Q: The target is a phosphate transport regulator from Candidatus Methylomirabilis limnetica, possibly one domain of it: MGRSDGVCRRISREMVALILASAEQVVKAIGDLPRFVGVEEICVEINRLENEADDLYRRAIAGLFEGEQPILEVTKWKEIYELLEGVTDRCEDVANVVETIVLKHA

The starting binder is a nanobody, numbered sequentially along its chain: EVQLVESGGGLVQPGGSLRLSCAASGGTSSIKLIGWFRQAPGKEREFVAAIIRRNGITAYADSVKGRFTISADNSKNTAYLQMNSLKPEDTAVYYCAKIQYLRPTDWGQGTLVTVSS

Folding the sequences together gives this model.
Amino acid sequence: MGRSDGVCRRISREMVALILASAEQVVKAIGDLPRFVGVEEICVEINRLENEADDLYRRAIAGLFEGEQPILEVTKWKEIYELLEGVTDRCEDVANVVETIVLKHA
Amino acid sequence: EVQLVESGGGLVQPGGSLRLSCAASGGTSSIKLIGWFRQAPGKEREFVAAIIRRNGITAYADSVKGRFTISADNSKNTAYLQMNSLKPEDTAVYYCAKIQYLRPTDWGQGTLVTVSS
């Protein structure tokens, strides 16, 4: 019995780890916002994490279509991966908003 | 590599309006924040407005807030700056730029806006 769920769950945990790292950076950015200290470096790190999540997402999607998985399993994991990658996008959106605040007050 | 081309500058009377365009080409998927900057004669380039392409959130310098509107049409890879209630102090060369990590990294050639009687 080939259990594709094991691989997909591992990939999902890896994506969640990237989400957690991104959220921690968002907390730092908001906490440091009044002083405008270190914001550039935080935005760089959030962008790096989003890019890493996007790369993982693309490889995960490709892997789903390379296997012999039932179409319902492919559809399920595709939706899960899309939602997880979307969370890192939301963290990057916050970073971009922080950038606009810094630009306005510079 | 991103190429940005501004257009729409010209001569306008005080109180008038102009709409600037910034057409982007090349690696446009790398553009997250796009902004307008301006440089008046003898002055340093200053921030005017920015927009986040993905969600449309905008920011404006205090000197233009309420008079200028930045927008984007992502399907055309184009950003716009609608400038209303123009004043002589708005006279400048207007530049569009890709903003990355708080820094403009790729600039257009600029378009001249002259507000004069």

How does it sit?

A: It lies against the target's helices. In CDR1, K32 pairs with target E92, while in CDR2, R54 reaches an acidic cluster and I52 covers the surface beside it. CDR3 meets the target around E40 and E99, and framework F47 rests on target L103 and K104. All structures and binding outcomes here are computational predictions of each variant's interface, not measurements. Each variant is built on and compared with the reference, the best design so far.

Q: The first variant is I52R/R54S/Q100L. Binder I52 lies against target N96, V97 and T100, R54 forms salt bridges with target D89, E92 and D93, and Q100 grazes target E99. What happens?

A: It ranks far worse, with no dependable placement on the target. Serine cannot keep those salt bridges, and arginine may crowd position 52, but the three effects cannot be separated.

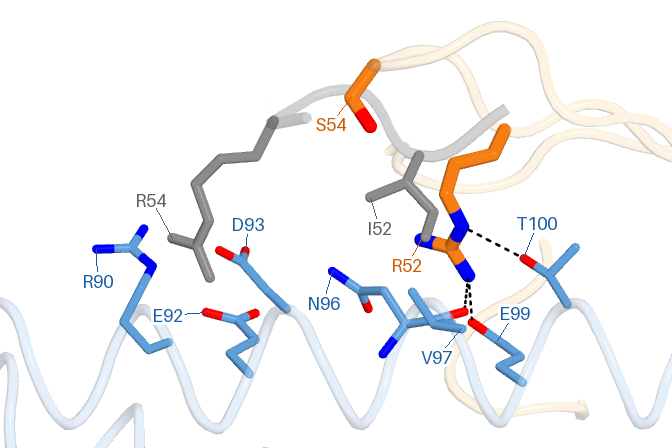
I52R and R54S near target E92, D93, N96 and T100, with old side chains in gray, new ones in orange and target residues in blue. The close-ups each come from a single predicted structure, whose polar contacts are dashed; only those that persist from model to model count as bonds in the text.

Q: What about A59S/L102E? Binder A59 touches target T100, and L102 sits among target V39, E40, E99 and V102.

A: Predicted binding is about unchanged, so the reference stays. Both positions keep their neighbors, E102 adds a hydrogen bond to the backbone of target E40, and binder K32 now also presses against target E92. The additions may offset the cost of placing a charge near two glutamates.

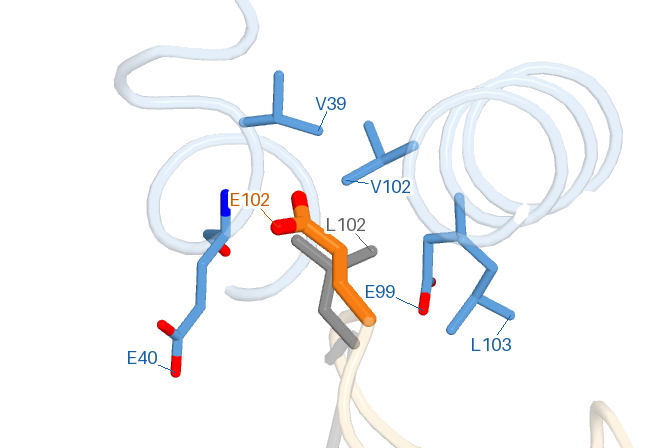
L102E among target V39, E40, E99 and V102.

Q: And L102Y alone, replacing the leucine that fills that spot and hydrogen-bonds through its backbone to target E99?

A: This is predicted to diminish binding, and the model cannot place the binder reliably. A rigid ring is probably too bulky where leucine and the flexible glutamate both fit.

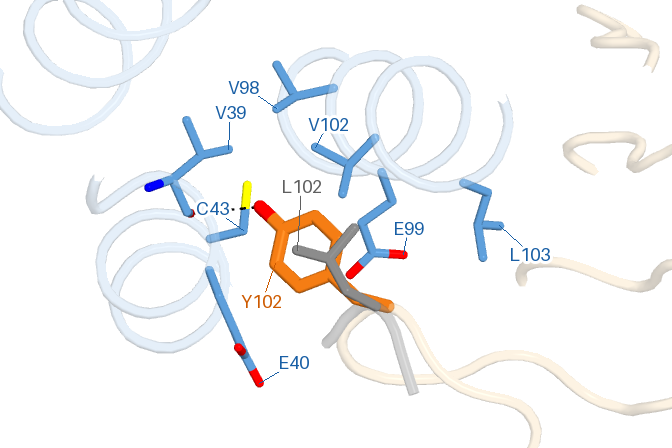
L102Y beside target V39, E40, E99 and V102.

Q: I52V/R54S shortens the binder residues facing target V97 and the acidic cluster. How does it fare?

A: It brings a large predicted loss and an uncertain binding mode. Valine is a mild change, so the missing arginine is the likelier cause, though neither is isolated.

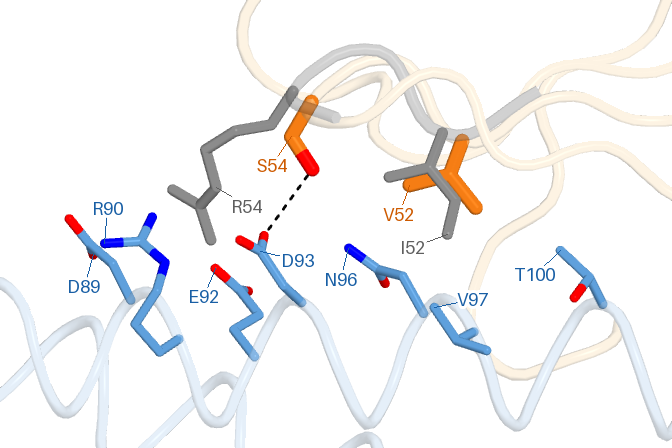
I52V and R54S facing target D89, E92, D93 and V97.

Q: Next is L33I/N55I/R103K. Binder L33 contacts target N96 and E99, N55 just brushes target D93, and R103 forms a salt bridge with target E40.

A: The variant is predicted to boost binding and becomes the reference, with all three replacements carried forward. I33 additionally reaches target T100 and I55 settles against D93, while K103 only skims E40. Closer packing may outweigh the weaker charge contact, but no single replacement can take the credit.

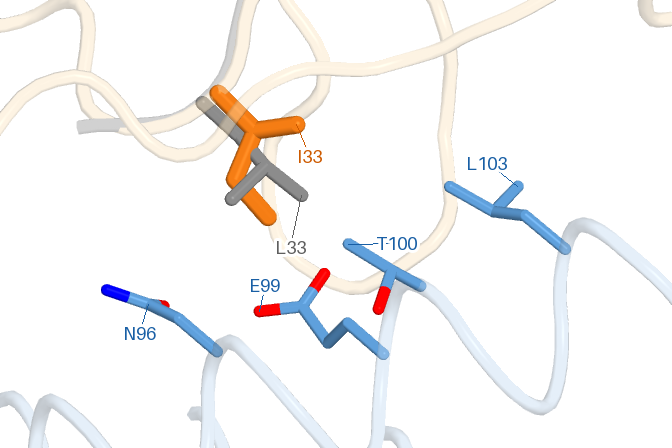
L33I next to target N96, E99 and T100.

Q: What does I33D/Y101H/L102Y do? Binder I33 and L102 both touch target E99, while Y101 covers target C43, V44 and N47 and hydrogen-bonds to N47.

A: It is predicted to destabilize the complex greatly, leaving no trustworthy arrangement. L102Y is already unfavorable alone, and aspartate at 33 plausibly adds repulsion from target E99.

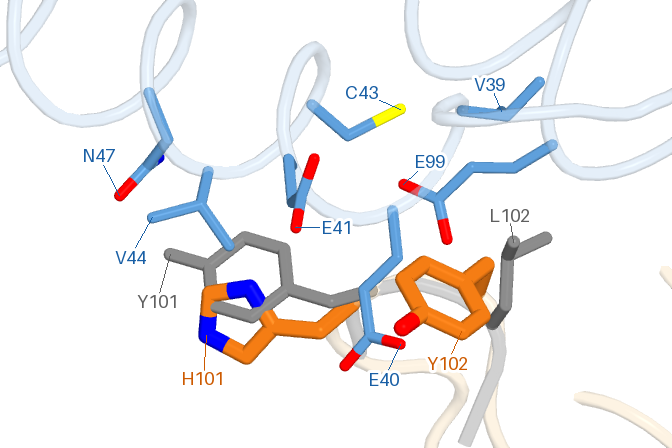
Y101H and L102Y, with the variant laid onto the earlier design's pose, near target V39, E40, C43 and V44.

Q: In A50K/K103H, both original binder residues make only light contact, A50 with target T100 and K103 with target E40. What is the result?

A: A large predicted loss, with the binder's position unresolved. Light contact need not mean spare room, and a long, charged lysine may not fit at 50. Histidine also gives up most of the positive charge near E40.

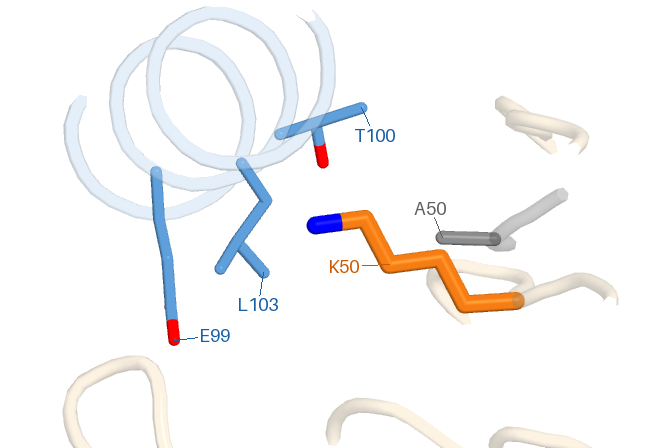
A50K near target E99, T100 and L103.

Q: I52F/I55L/Y101G changes the binder's contacts with target V97, D93 and the C43 patch, respectively. Where does it rank?

A: Far below the reference, without a credible docked structure. Glycine removes the side chain covering C43 and V44 and may loosen CDR3, while phenylalanine could overfill position 52.

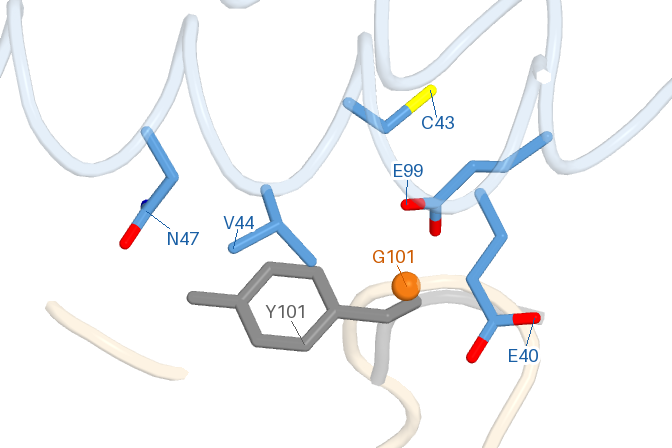
Y101G opposite target C43, V44 and N47.

Q: What about I57M/Y101I, where binder I57 leans on target V97 and Y101 covers that same C43 patch?

A: It ranks about level, and neither replacement is kept. M57 still meets V97. I101 loses N47 but contacts target E40, C43 and V44, and keeps the backbone hydrogen bond to E99. Nonpolar coverage seems to matter more here than the ring itself.

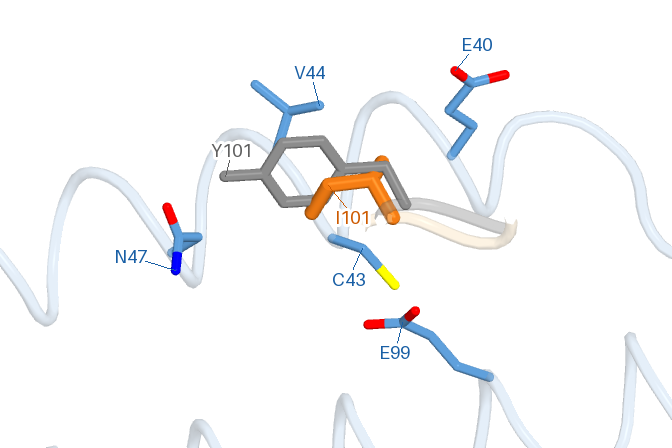
Y101I beside target E40, C43 and V44.

Q: I52F/R54S/I55N alters three CDR2 residues, which touch the target from D89 to T100. What is predicted?

A: Binding is predicted to diminish sharply, and no clear pose emerges. Position 55 merely returns to its starting residue, so suspicion falls on the lost salt bridges and the larger side chain at 52.

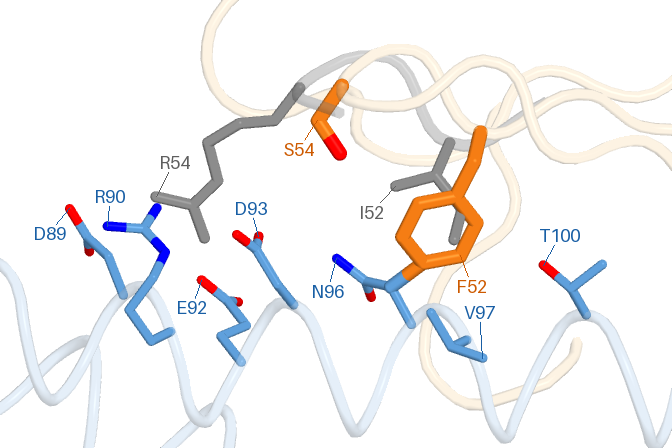
I52F and R54S near target D89, E92, D93 and V97.

Q: And I52H/R54W, which puts rings in place of the binder's isoleucine over target V97 and its arginine at the acidic cluster?

A: That ranks far worse, and its contacts cannot be read with confidence. Tryptophan offers size without positive charge, which probably suits three carboxylates poorly, though histidine may contribute too.

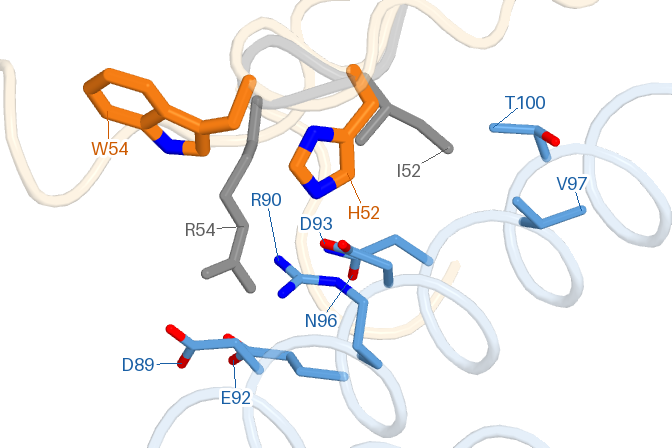
I52H and R54W, with the variant laid onto the earlier design's pose, near target D89, E92, D93 and V97.

Q: Next comes T58A/Y101F. Binder T58 has no lasting target contact, and Y101 hydrogen-bonds to target N47 while covering C43 and V44.

A: The pair is predicted to stabilize the complex, and both enter the reference. F101 keeps all three neighbors and the backbone bond to target E99, but loses the hydrogen bond to N47. Binder I57 also eases away from target V97. A less polar ring may suit the patch, although A58, still out of contact, could act indirectly.

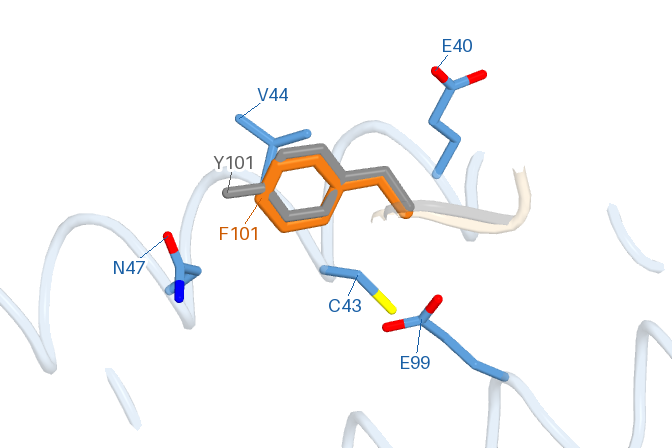
Y101F against target C43, V44 and N47.

Q: What of R54N/F101L, replacing both the binder's arginine at the acidic cluster and that new ring over target C43 and V44?

A: The predicted loss is large, and the binder has no convincing placement. Asparagine cannot form salt bridges, a likely cause. Since isoleucine is tolerated at 101, losing the ring need not be the problem.

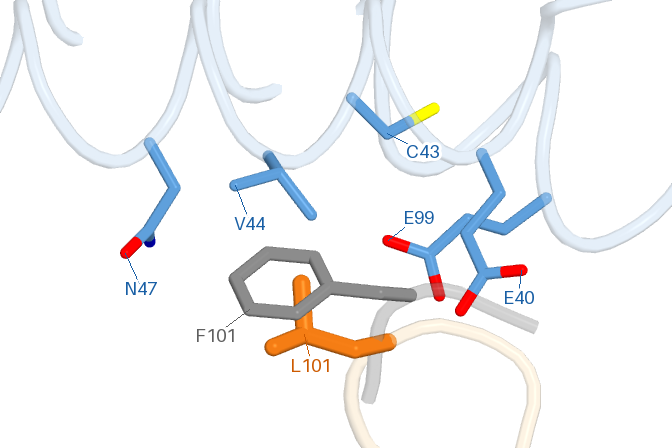
F101L near target C43, V44 and N47.

Q: F101E/K103D makes two CDR3 residues acidic. In the current reference, F101 covers target V44 and K103 forms a salt bridge with target E40.

A: This is predicted to destabilize the complex severely, with no well-defined pose. The likely trouble is a charge on a largely nonpolar patch, together with repulsion where there was attraction to E40.

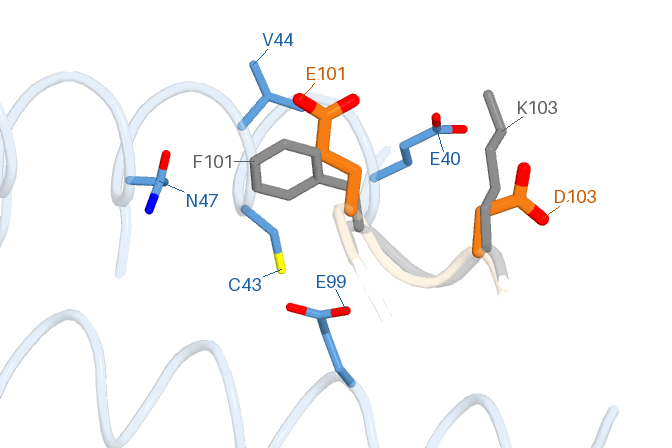
F101E and K103D, with the variant laid onto the earlier design's pose, near target E40, C43, V44 and E99.

Q: How does I57T fare, given that binder I57 now only grazes target V97?

A: It gives a predicted gain and joins the reference. T57 touches V97 just as lightly, so the contacts do not explain the improvement.

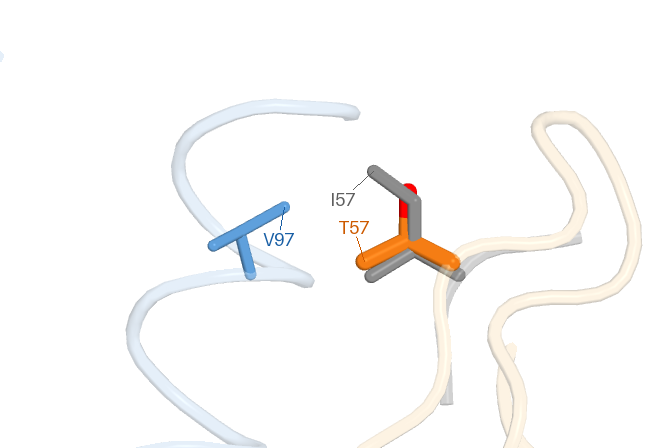
I57T beside target V97.

Q: I52S/R54N/L102V shrinks the binder residues at target V97, the acidic cluster and the V39 site. What follows?

A: It ranks worse, though a pose survives. S52 hardly reaches its former neighbors, N54 makes only a hydrogen bond to target D93, and V102 keeps leucine's contacts. Binder I33 loses target T100, while K32 gains N96, and I55 and T57 close on V97. The weakened contacts at 52 and 54 probably account for the loss, but why it is milder than in other variants changing both is unclear.

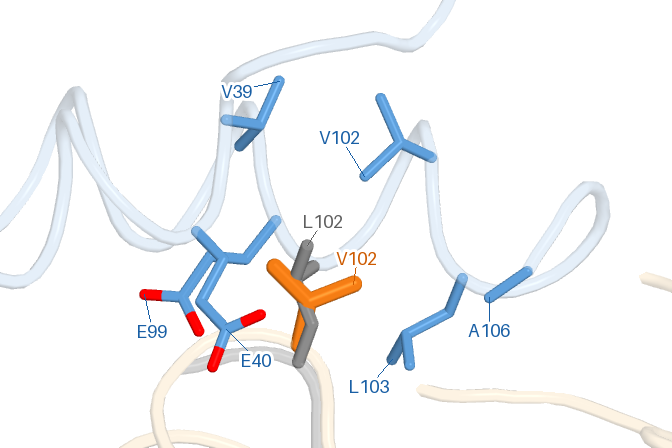
L102V among target V39, E40, E99 and V102.

Q: What about R54H alone? The binder's arginine bridges target D89, E92 and D93 and hydrogen-bonds to the backbone of D89, despite the like charge of target R90 nearby.

A: It is predicted to diminish binding. H54 only brushes R90 and D93, and the salt bridges vanish. This isolates position 54 and suggests that arginine's reach and charge both matter.

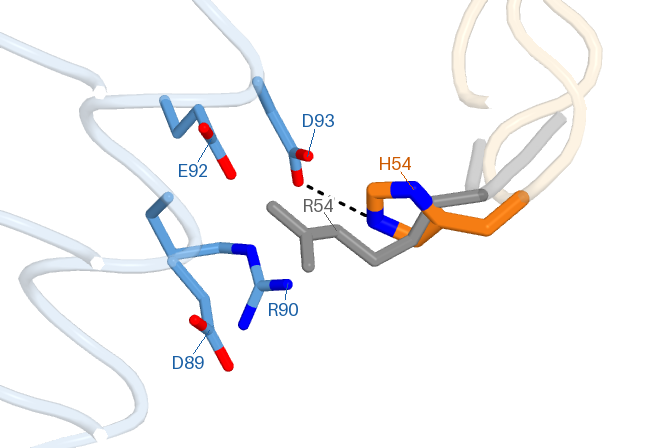
R54H facing target D89, R90, E92 and D93.

Q: And T105S, at a CDR3 position with no persistent target contact?

A: The ranking hardly moves, and threonine stays. Serine makes no steady contact either, so the missing methyl group probably matters little.

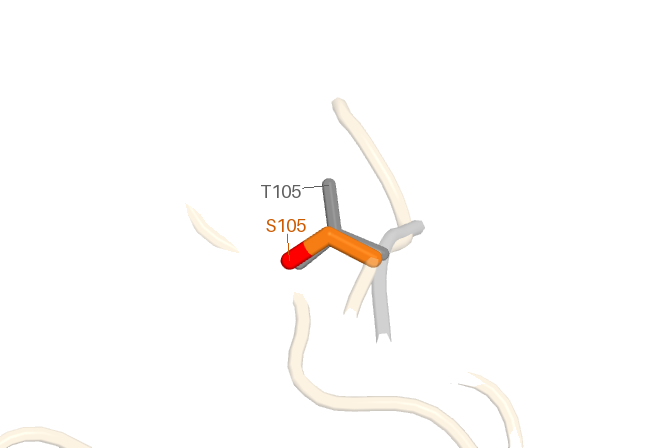
T105S, with no target residue close enough to be drawn.

Q: What happens with I99V, where binder I99 rests against target L103?

A: There is no real predicted gain or loss, so isoleucine is retained. Valine still reaches L103, suggesting that either branched side chain suffices.

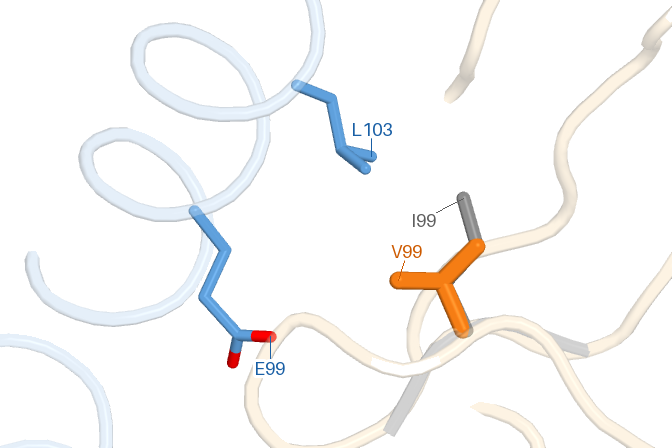
I99V near target E99 and L103.

Q: Which design is best overall?

A: The one carrying L33I/N55I/I57T/T58A/Y101F/R103K: EVQLVESGGGLVQPGGSLRLSCAASGGTSSIKIIGWFRQAPGKEREFVAAIIRRIGTAAYADSVKGRFTISADNSKNTAYLQMNSLKPEDTAVYYCAKIQFLKPTDWGQGTLVTVSS

It ranks far better than the start, and its predicted interface is moderately confident. Framework D62 also forms a salt bridge with target K104, although binder K65 brings a like charge close by.

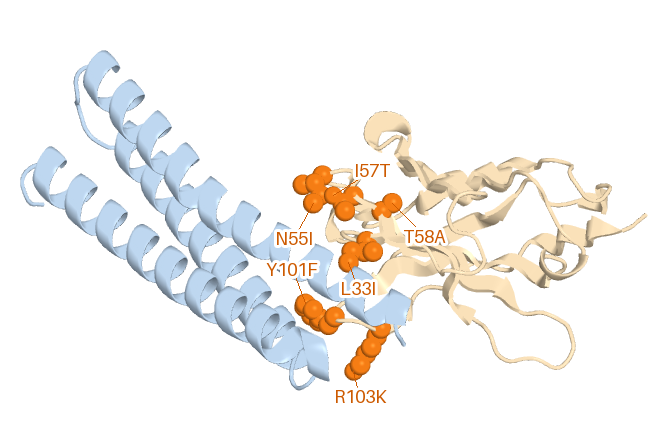
The final complex, with the target in pale blue, the binder in pale orange and side chains that differ from the start as orange spheres.

Q: So what does this target want from a binder?

A: The predictions favor positive charges facing its acidic residues, above all binder R54 at target D89, E92 and D93, accompanied by K32 at E92 and K103 at E40. They also favor close nonpolar packing, with binder I33 and I52 around target N96 and T100, I55 against D93, and F47 and I99 on target L103. Binder position 101 suits a hydrophobic side chain such as phenylalanine over target C43 and V44, and 102 a moderate-sized one such as leucine, both with backbone hydrogen bonds to target E99. Threonine is preferred at 57, for no evident reason.

The clearest things to avoid are replacing R54 and putting tyrosine at 102. Bulk at 50 or 52, glycine at 101, and acids at 33, 101 or 103 also look unfavorable, though that evidence comes only from combined replacements.